User: The target is a YCII-related domain-containing protein from Alphaproteobacteria.

Target sequence: MTRWVVIFKDTADMLDVRARKDLRDEHVAYAKKHPELLIGGGLKPETDEDFCGALWVVEVATKAEVEELVANDPFYFPAHREFEIFTWGKLLEDQSATL

Starting nanobody, numbered sequentially rather than by an antibody scheme: EVQLVESGGGVVQPGRSLRLSCAASGFPVGSRNMHWVRQAPGKGLEWIGNIEIYGDTNYNPSLKSLVTISRDDSTNTLYLQMNSLRAEDTAIYYCARKKYRGIGSRDRSYYWGKGTLVTVSS

Predicted structure:
């Protein structure tokens, strides 16, 4: 198992996707079905601004599995959302935080 | 083109309530973080609060008990409900939307309405 980070970079049109209640509910349900998606959340430039992207922390064996997880997300519309995938190392291995 | 038009201002007696409207065009009001701001005579801008795309509201602590922000996505309209109005609530009231800012952008501009005047007077 490898720990991955996915950074999503959105266009403004992604906000219309986020505003659809049906798609948001499906996206939340998708996250609940996938315990390998350890942390997920939206990014904003400032607290009082619109979402500009998202960050996921994922534990799966391969990058291809990460790409599949992204591709099957109800929020994934390639015209509105780009992503990059990195492996991620925890600086202080013995420390834990609850978010 | 993004446009915001406030309405509902006027002269109101102290202690009364008033609901202001902001008609939005060029974008769905439910897809953006929307703000209310006011400017009293001779003073700077005062942030009242906002409503986020998922409906969460945040308020200026000094006004929190007196105001409620809501929106109606079907009419593309933002609302400000104000209660127990006092003379110090006399101001021009504006709705505002921040310009979209992608990752790495430094643009901090806003779209503003023209404002609606509320005068609280006996």
């Amino acid at each position: 198992m490898t720990r991955w980070v996915v950074i999503f970079k959105d266009t403004a049109d992604m906000l219309d996707v986020r505003a659809r209640k049906d798609l948001r509910d499906e996206h939340v349900a998708y996250a609940k079905k996938h315990p390998e998606l350890l942390i997920g959340g939206g990014l904003k430039p400032e607290t009082d601004e619109d979402f500009c992207g998202a960050l996921w922390v994922v534990e799966v064996a391969t990058k291809a599995e990460v790409e599949e997880l992204v591709a099957n997300d109800p929020f994934y519309f390639p015209a509105h959302r780009e992503f990059e995938i990195f492996t991620w190392g925890k600086l202080l291995e013995d420390q834990s935080a609850t978010l | 083109e993004v446009q915001l038009v406030e309405s509902g201002g006027g002269v109101v007696q102290p202690g009364r309530s008033l609901r202001l409207s902001c008609a939005a065009s060029g974008f769905p009001v439910g897809s953006r973080n929307m703000h209310w701001v006011r400017q009293a005579p001779g003073k700077g801008l005062e942030w009242i609060g906002n409503i986020e795309i998922y409906g969460d509201t945040n308020y200026n602590p000094s006004l929190k008990s007196l105001v409620t922000i809501s929106r109606d996505d079907s009419t593309n309209t933002l609302y400000l409900q104000m209660n127990s109005l006092r003379a110090e609530d006399t101001a021009i009231y504006y709705c505002a939307r921040k310009k979209y800012r992608g990752i790495g952008s430094r643009d901090r501009s806003y779209y503003w309405g023209k404002g609606t005047l509320v005068t609280v007077s006996s």

Every structure and binding outcome here comes from computation rather than experiment.

Does changing the binder with Ser31→Met and Tyr100→His weaken its interaction with the target?

Advisor: Yes, the predicted interaction is far weaker. The binder's Tyr100, in CDR3, hydrogen-bonds to the backbone of target Asp10 and lies against Thr11, Ala12, Leu15 and Cys52, while Ser31 in CDR1 only grazes the surface. A smaller histidine may fill that patch poorly, but the design has no reliable bound structure to confirm this.

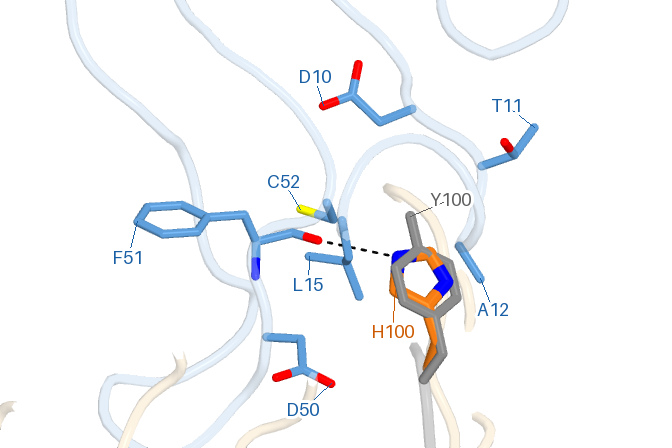
Tyr100→His, with the old side chain in gray, the new one in orange, and target residues including Asp10, Leu15 and Cys52 in blue. Only one of the repeated predictions is pictured each time, with dashes for its possible hydrogen bonds; the text follows the consensus of the predictions, so the two can differ.

User: Quick check on Asn33→Ile with Tyr100→Ile: gain, loss, or wash?

Advisor: A predicted loss. Asn33 in CDR1 hydrogen-bonds through its backbone to target Asp50, which isoleucine could in principle also do. Losing the ring and hydroxyl of Tyr100 seems the likelier cause, though the new contacts cannot be assigned with confidence.

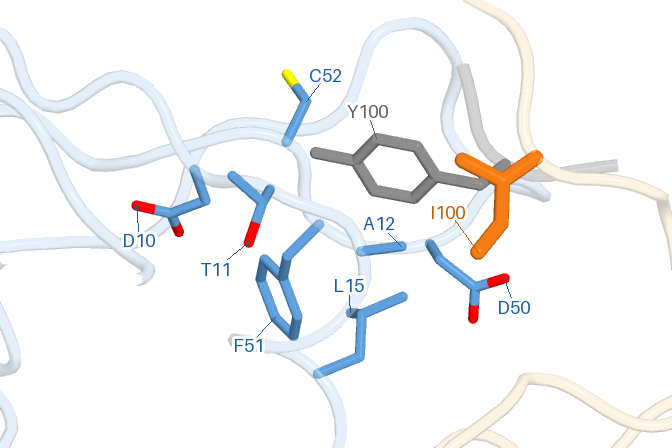
Tyr100→Ile beside target Asp10, Ala12, Leu15 and Cys52.

User: Is Arg32→His with Tyr54→Phe an upgrade over the best design so far?

Advisor: No, it is a predicted downgrade. Arg32 in CDR1 rests on target Leu15. Tyr54 in CDR2 sits against target Arg18, Arg24 and Phe51 and hydrogen-bonds to the Arg18 backbone. Phenylalanine lacks the hydroxyl for such a bond, but the binder's placement is uncertain and either change could be responsible.

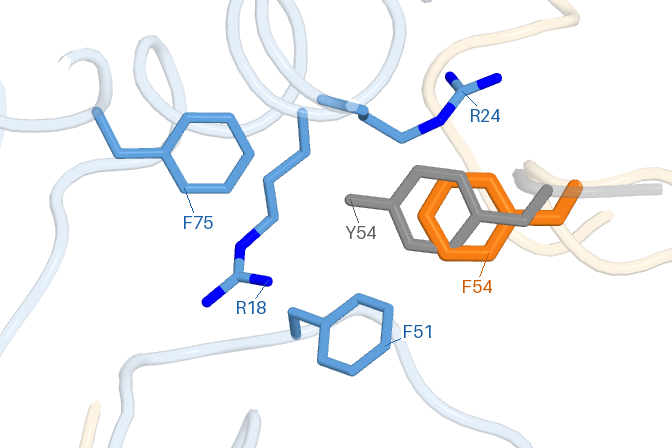
Tyr54→Phe beside target Arg18, Arg24 and Phe51.

User: Were the binder to carry Lys98→Arg and Tyr110→His, how would it fare?

Advisor: Its predicted binding is on par with the starting design, which stays the best so far. In CDR3, arginine keeps the positive charge of Lys98 and its salt bridges to target Asp48 and Glu49. Tyr110 only brushes Asp48, so little seems lost when histidine makes no lasting contact.

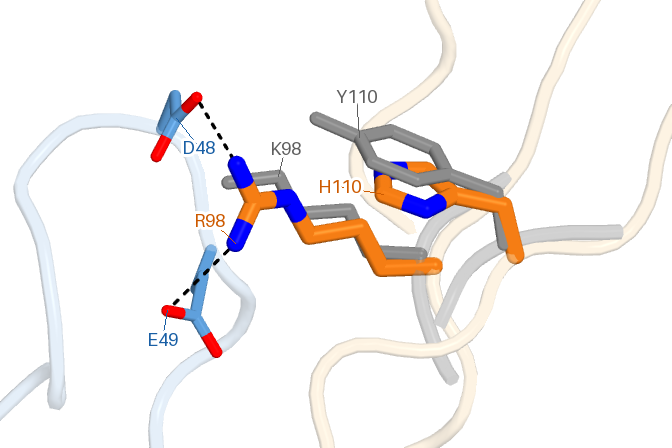
Lys98→Arg and Tyr110→His with target Asp48 and Glu49.

User: Do Tyr54→Phe and Tyr100→Gly weaken the interaction?

Advisor: Yes, it is computed to be much weaker. The binder gives up the hydroxyl near target Arg18 and the whole side chain covering Thr11, Ala12, Leu15 and Cys52. That plausibly loosens two anchors at once, although no dependable complex emerges.

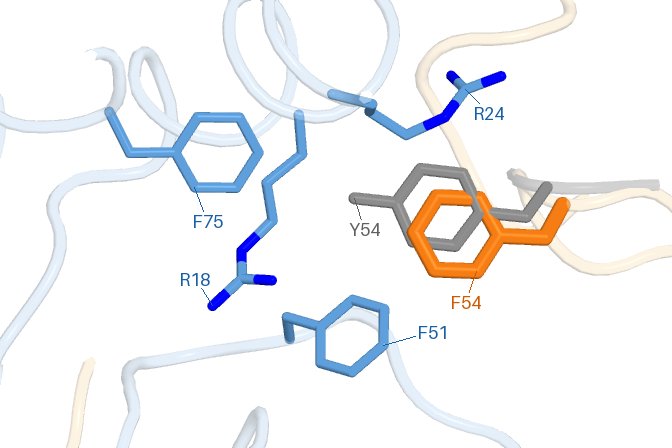
Tyr54→Phe with target Arg18, Arg24, Phe51 and Phe75.

User: Asn33→Arg with Tyr54→Asn: gain, loss, or wash?

Advisor: A large predicted loss. Asparagine is probably too short to replace tyrosine against target Arg18, Arg24 and Phe51, and arginine may crowd the backbone contact with target Asp50. Both are inferences, since the design has no clear binding arrangement.

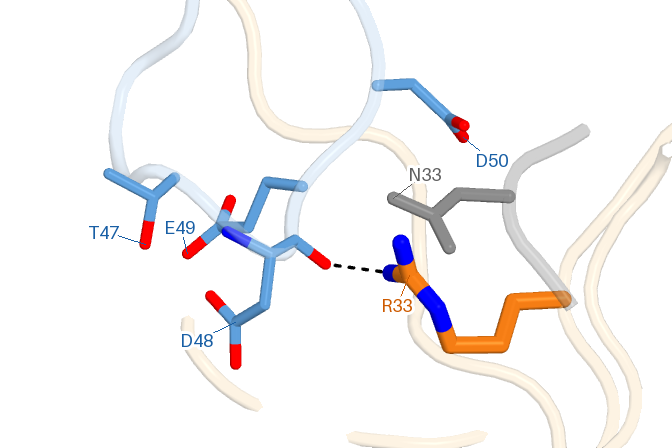
Asn33→Arg beside target Thr47, Asp48, Glu49 and Asp50.

User: Are Arg32→Lys and Lys98→Arg an upgrade?

Advisor: No, they are a steep predicted downgrade. Both keep their charge, yet the old contacts with target Leu15, Asp48 and Glu49 can no longer be reliably placed. Arg98 is tolerated alongside His110, so suspicion falls on Lys32 or on the combination.

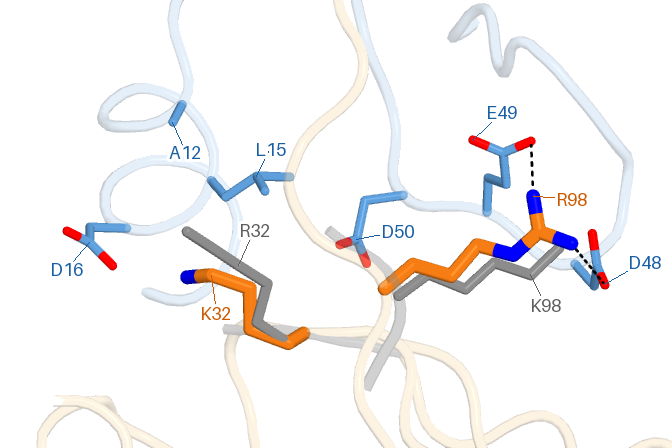
Lys98→Arg and Arg32→Lys with target Leu15, Asp48, Glu49 and Asp50.

User: How would the binder fare with Ser31→Trp and Lys98→Tyr?

Advisor: It is expected to bind about as well, and neither change is kept. Trp31 turns a glancing contact into packing against target Asp16 and Ala19. Tyr98 trades the salt bridges for a hydrogen bond to target Asp48 and packing on Asp48 and Glu49. The binder's Arg108 gains a salt bridge to Asp48 and packing nearby, which may compensate.

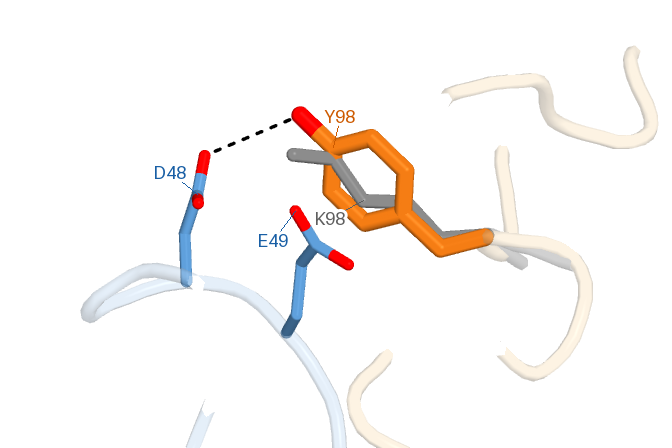
Lys98→Tyr beside target Asp48 and Glu49.

User: Does Tyr54→Trp with Tyr100→Ile weaken the interaction?

Advisor: Yes, predicted binding falls sharply. Both replacements are hydrophobic, but neither has tyrosine's shape or hydroxyl, so the bonds to the target backbone at Arg18 and Asp10 are probably at risk. The modelled complex is too uncertain to tell.

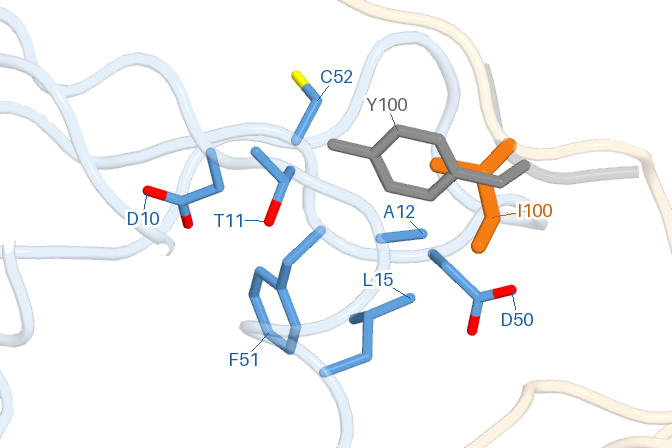
Tyr100→Ile with target Asp10, Thr11, Ala12 and Leu15.

User: Gain, loss, or wash for Gly30→Phe with Gly102→Pro?

Advisor: A predicted gain, and both are carried forward. In CDR1, Phe30 settles against target Ala19, which glycine hardly reaches. In CDR3, Pro102 skims target Asp10 as well as the Cys52 that glycine grazes. The added packing could help, as could a loop stiffened by proline, and this design cannot separate the two.

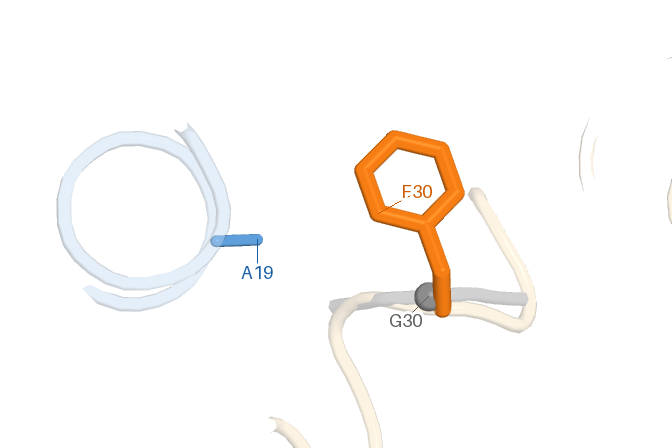
Gly30→Phe beside target Ala19.

User: Is Arg32→Leu with Ile103→Leu an upgrade over that design?

Advisor: No, it is a computed downgrade. In CDR3, Leu103 keeps isoleucine's contacts with target Lys9 and Cys52. Leu32, however, leaves target Leu15 and only brushes Asp50. The binder's Ser31 loses a hydrogen bond to target Asp16, and Asn33 swaps one from the target's Asp48 backbone to that of Glu49, suggesting a disturbed CDR1.

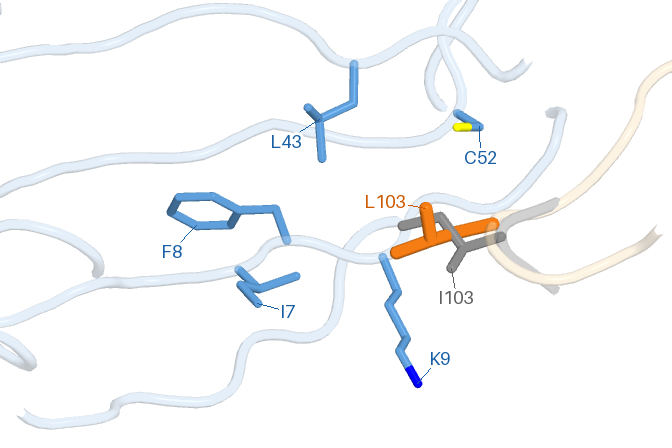
Ile103→Leu with target Ile7, Lys9 and Cys52.

User: Were the binder to carry Glu52→Lys and Tyr100→Ile, how would it compare?

Advisor: It is predicted to fare far worse. Glu52 in CDR2 forms a salt bridge with target Lys44, and lysine puts like charges together instead. Ile100 contacts target Ala12, Leu15 and Asp50 but loses the Asp10 bond. The binder's His35 also lets go of target Asp48, and a new salt bridge from Arg32 to target Asp16 apparently cannot offset all this.

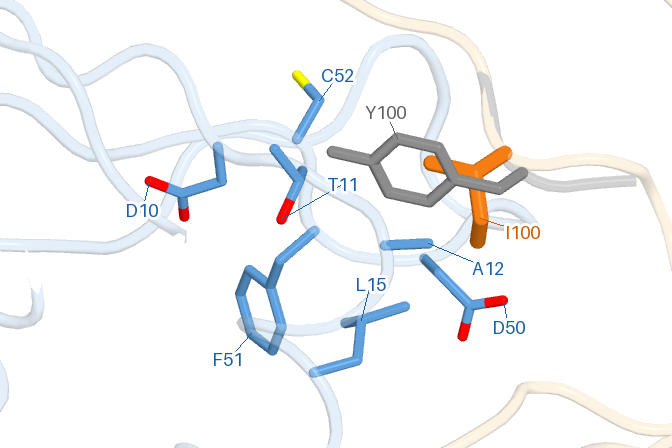
Tyr100→Ile with target Asp10, Ala12, Leu15 and Asp50.

User: Do Tyr54→Phe and Pro102→Ser weaken the interaction?

Advisor: Yes, greatly, in the prediction. Phe54 keeps target Arg24 but loses the hydrogen bond to Arg18 and the packing on Arg18 and Phe51. The binder's Ile53 and His35 also lose packing, on target Ala19 and Asp48 respectively. The hydroxyl may hold the ring in place, though Ser102, which just skims target Cys52, could also loosen CDR3.

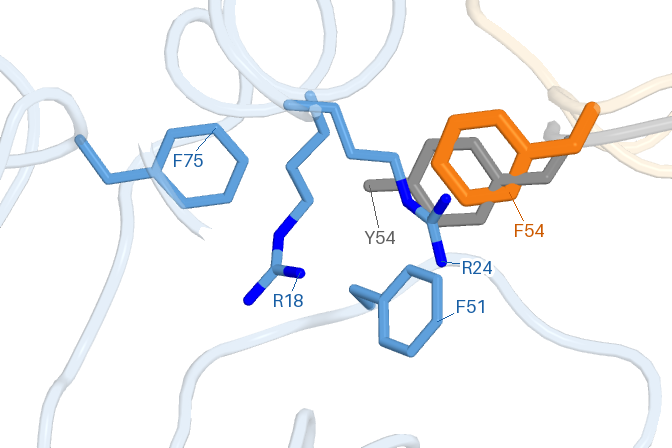
Tyr54→Phe among target Arg18, Arg24 and Phe51.

User: Quick check on Lys98→Ala with Arg101→Tyr: gain, loss, or wash?

Advisor: A predicted loss. Ala98 gives up the salt bridges to target Asp48 and Glu49. Arg101 lies on target Pro45 and pairs with Glu46 and Glu49, whereas tyrosine merely rests against Glu49. The binder's Arg108 shifts its salt bridge from Glu46 to Glu49. CDR3 probably has too little positive charge left for this acidic loop.

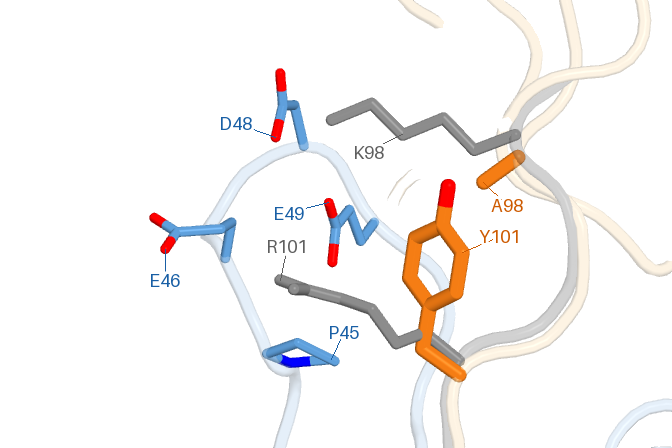
Arg101→Tyr and Lys98→Ala with target Pro45, Glu46, Asp48 and Glu49.

User: Is Tyr54→Gln with Arg101→Ile an upgrade?

Advisor: No, it is a major predicted downgrade. Glutamine removes the ring facing target Arg18, Arg24 and Phe51, and isoleucine removes the charge facing Glu46 and Glu49. Either could matter, and there is no trustworthy structure to distinguish them.

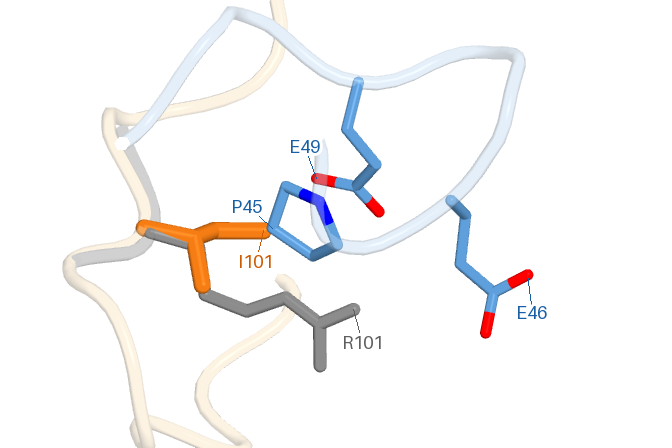
Arg101→Ile beside target Pro45, Glu46 and Glu49.

User: How would a binder with Arg32→Tyr and Ile53→Met fare?

Advisor: It is expected to bind better, and becomes the best design so far. Tyr32 keeps target Leu15 and adds Asp50, while Met53 in CDR2 covers target Leu15, Arg18, Ala19 and Phe51 just as isoleucine does. The binder's Ser31 gains packing on Leu15, and Tyr100 a hydrogen bond to the target's Thr11 backbone, though Phe30 comes off target Ala19 and Tyr100 off Cys52. A closer fit around Leu15 may explain the pair's benefit.

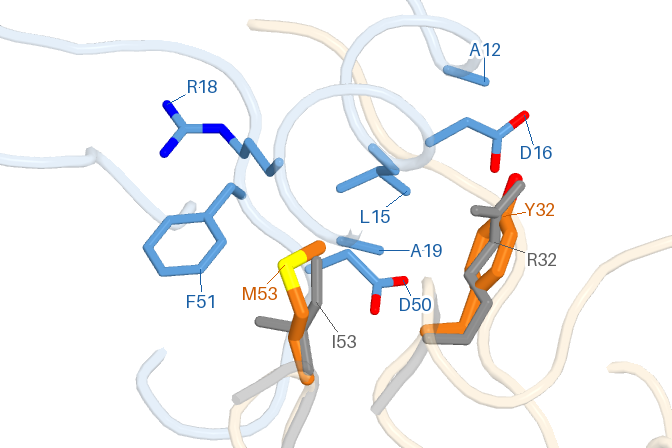
Ile53→Met and Arg32→Tyr with target Leu15, Arg18, Ala19, Asp50 and Phe51.

User: Do Met53→Leu and Arg101→Ser weaken the interaction?

Advisor: Yes, the modelled interaction is much weaker. Leu53 retains target Arg18, Ala19 and Phe51 but misses Leu15. The short, neutral Ser101 loses the salt bridge to target Glu49 and scarcely reaches Pro45. Both losses plausibly contribute.

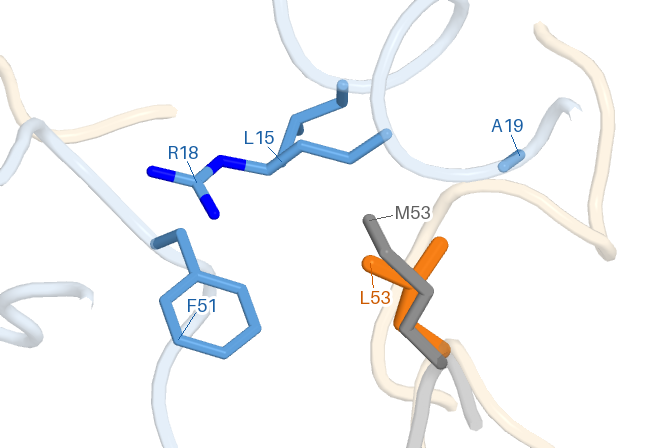
Met53→Leu among target Leu15, Arg18, Ala19 and Phe51.

User: Asn33→Arg with Ile103→Phe: gain, loss, or wash?

Advisor: A heavy predicted loss. Arg33 bonds to the backbone of target Asp48 but gives up the Asp50 bond and brings its charge close to target Lys44. The binder also loses the Glu52 salt bridge to Lys44, the His35 bond to Asp48 and the Met53 contact with target Phe51. Phe103 keeps target Lys9 and trades Cys52 for Ile7. Crowding and repulsion from arginine seem likely, though Phe103 may share the blame.

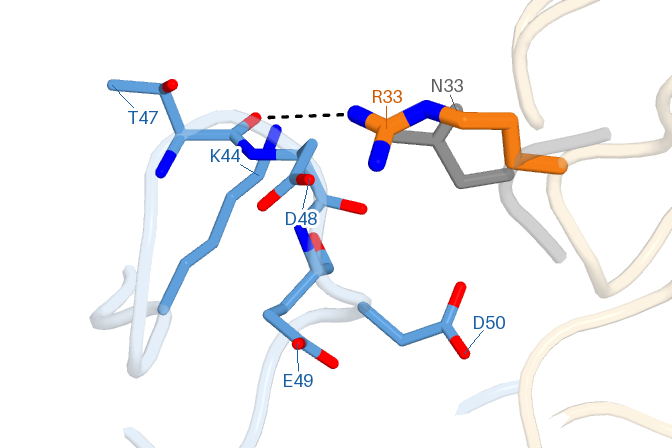
Asn33→Arg with target Lys44, Asp48 and Asp50.

User: Is Asn33→Val with Tyr110→Arg an upgrade?

Advisor: Yes, it is a predicted upgrade, and both are kept. Val33 preserves the backbone hydrogen bond to target Asp50, and the binder's Tyr100 regains target Cys52. Neither tyrosine nor arginine at 110 holds a steady contact. The contacts explain little here; valine may steady the backbone, or the added charge may suit the acidic loop from a distance.

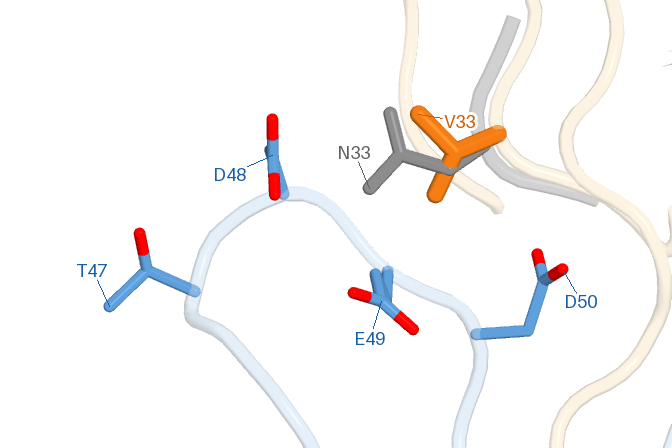
Asn33→Val beside target Asp48, Glu49 and Asp50.

User: Which design is best overall, and what does this target want from a binder?

Advisor: The best carries Gly30→Phe, Arg32→Tyr, Asn33→Val, Ile53→Met, Gly102→Pro and Tyr110→Arg. It is predicted to bind far better than the start, with a confidently modelled interface.

Its sequence: EVQLVESGGGVVQPGRSLRLSCAASGFPVFSYVMHWVRQAPGKGLEWIGNIEMYGDTNYNPSLKSLVTISRDDSTNTLYLQMNSLRAEDTAIYYCARKKYRPIGSRDRSRYWGKGTLVTVSS

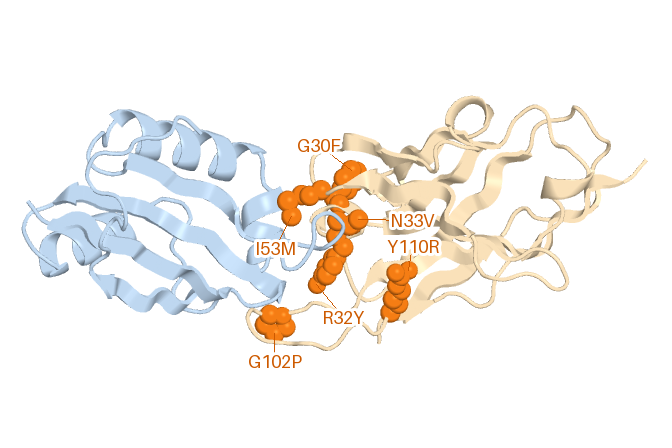
The whole final complex, with the target in pale blue, the binder in pale orange and the side chains that differ from the start as orange spheres.

The predictions favor tyrosine at binder positions 54 and 100, each combining ring packing with a hydrogen bond to the target backbone, at Arg18 and Asp10 respectively. Every design replacing either fares worse, even with another aromatic residue, though always alongside a second change.

They also favor positive charge facing the target's Glu46, Asp48 and Glu49, supplied by the binder's Lys98, Arg101 and Arg108. Position 98 can accept arginine or tyrosine in some pairings, whereas every design lacking Arg101 loses ground.

Around target Leu15, the favored binder has an aromatic Tyr32 and a flexible, hydrophobic Met53. A compact Val33 keeps the backbone bond to target Asp50, His35 rests on target Asp48, and Ile103 covers target Lys9 and Cys52. Phe30 and Pro102 help as a pair.

The predictions argue against lysine at binder position 52 or arginine at 33, both of which approach target Lys44. Positive charge appears useful where it meets the acidic side chains and stays clear of that lysine.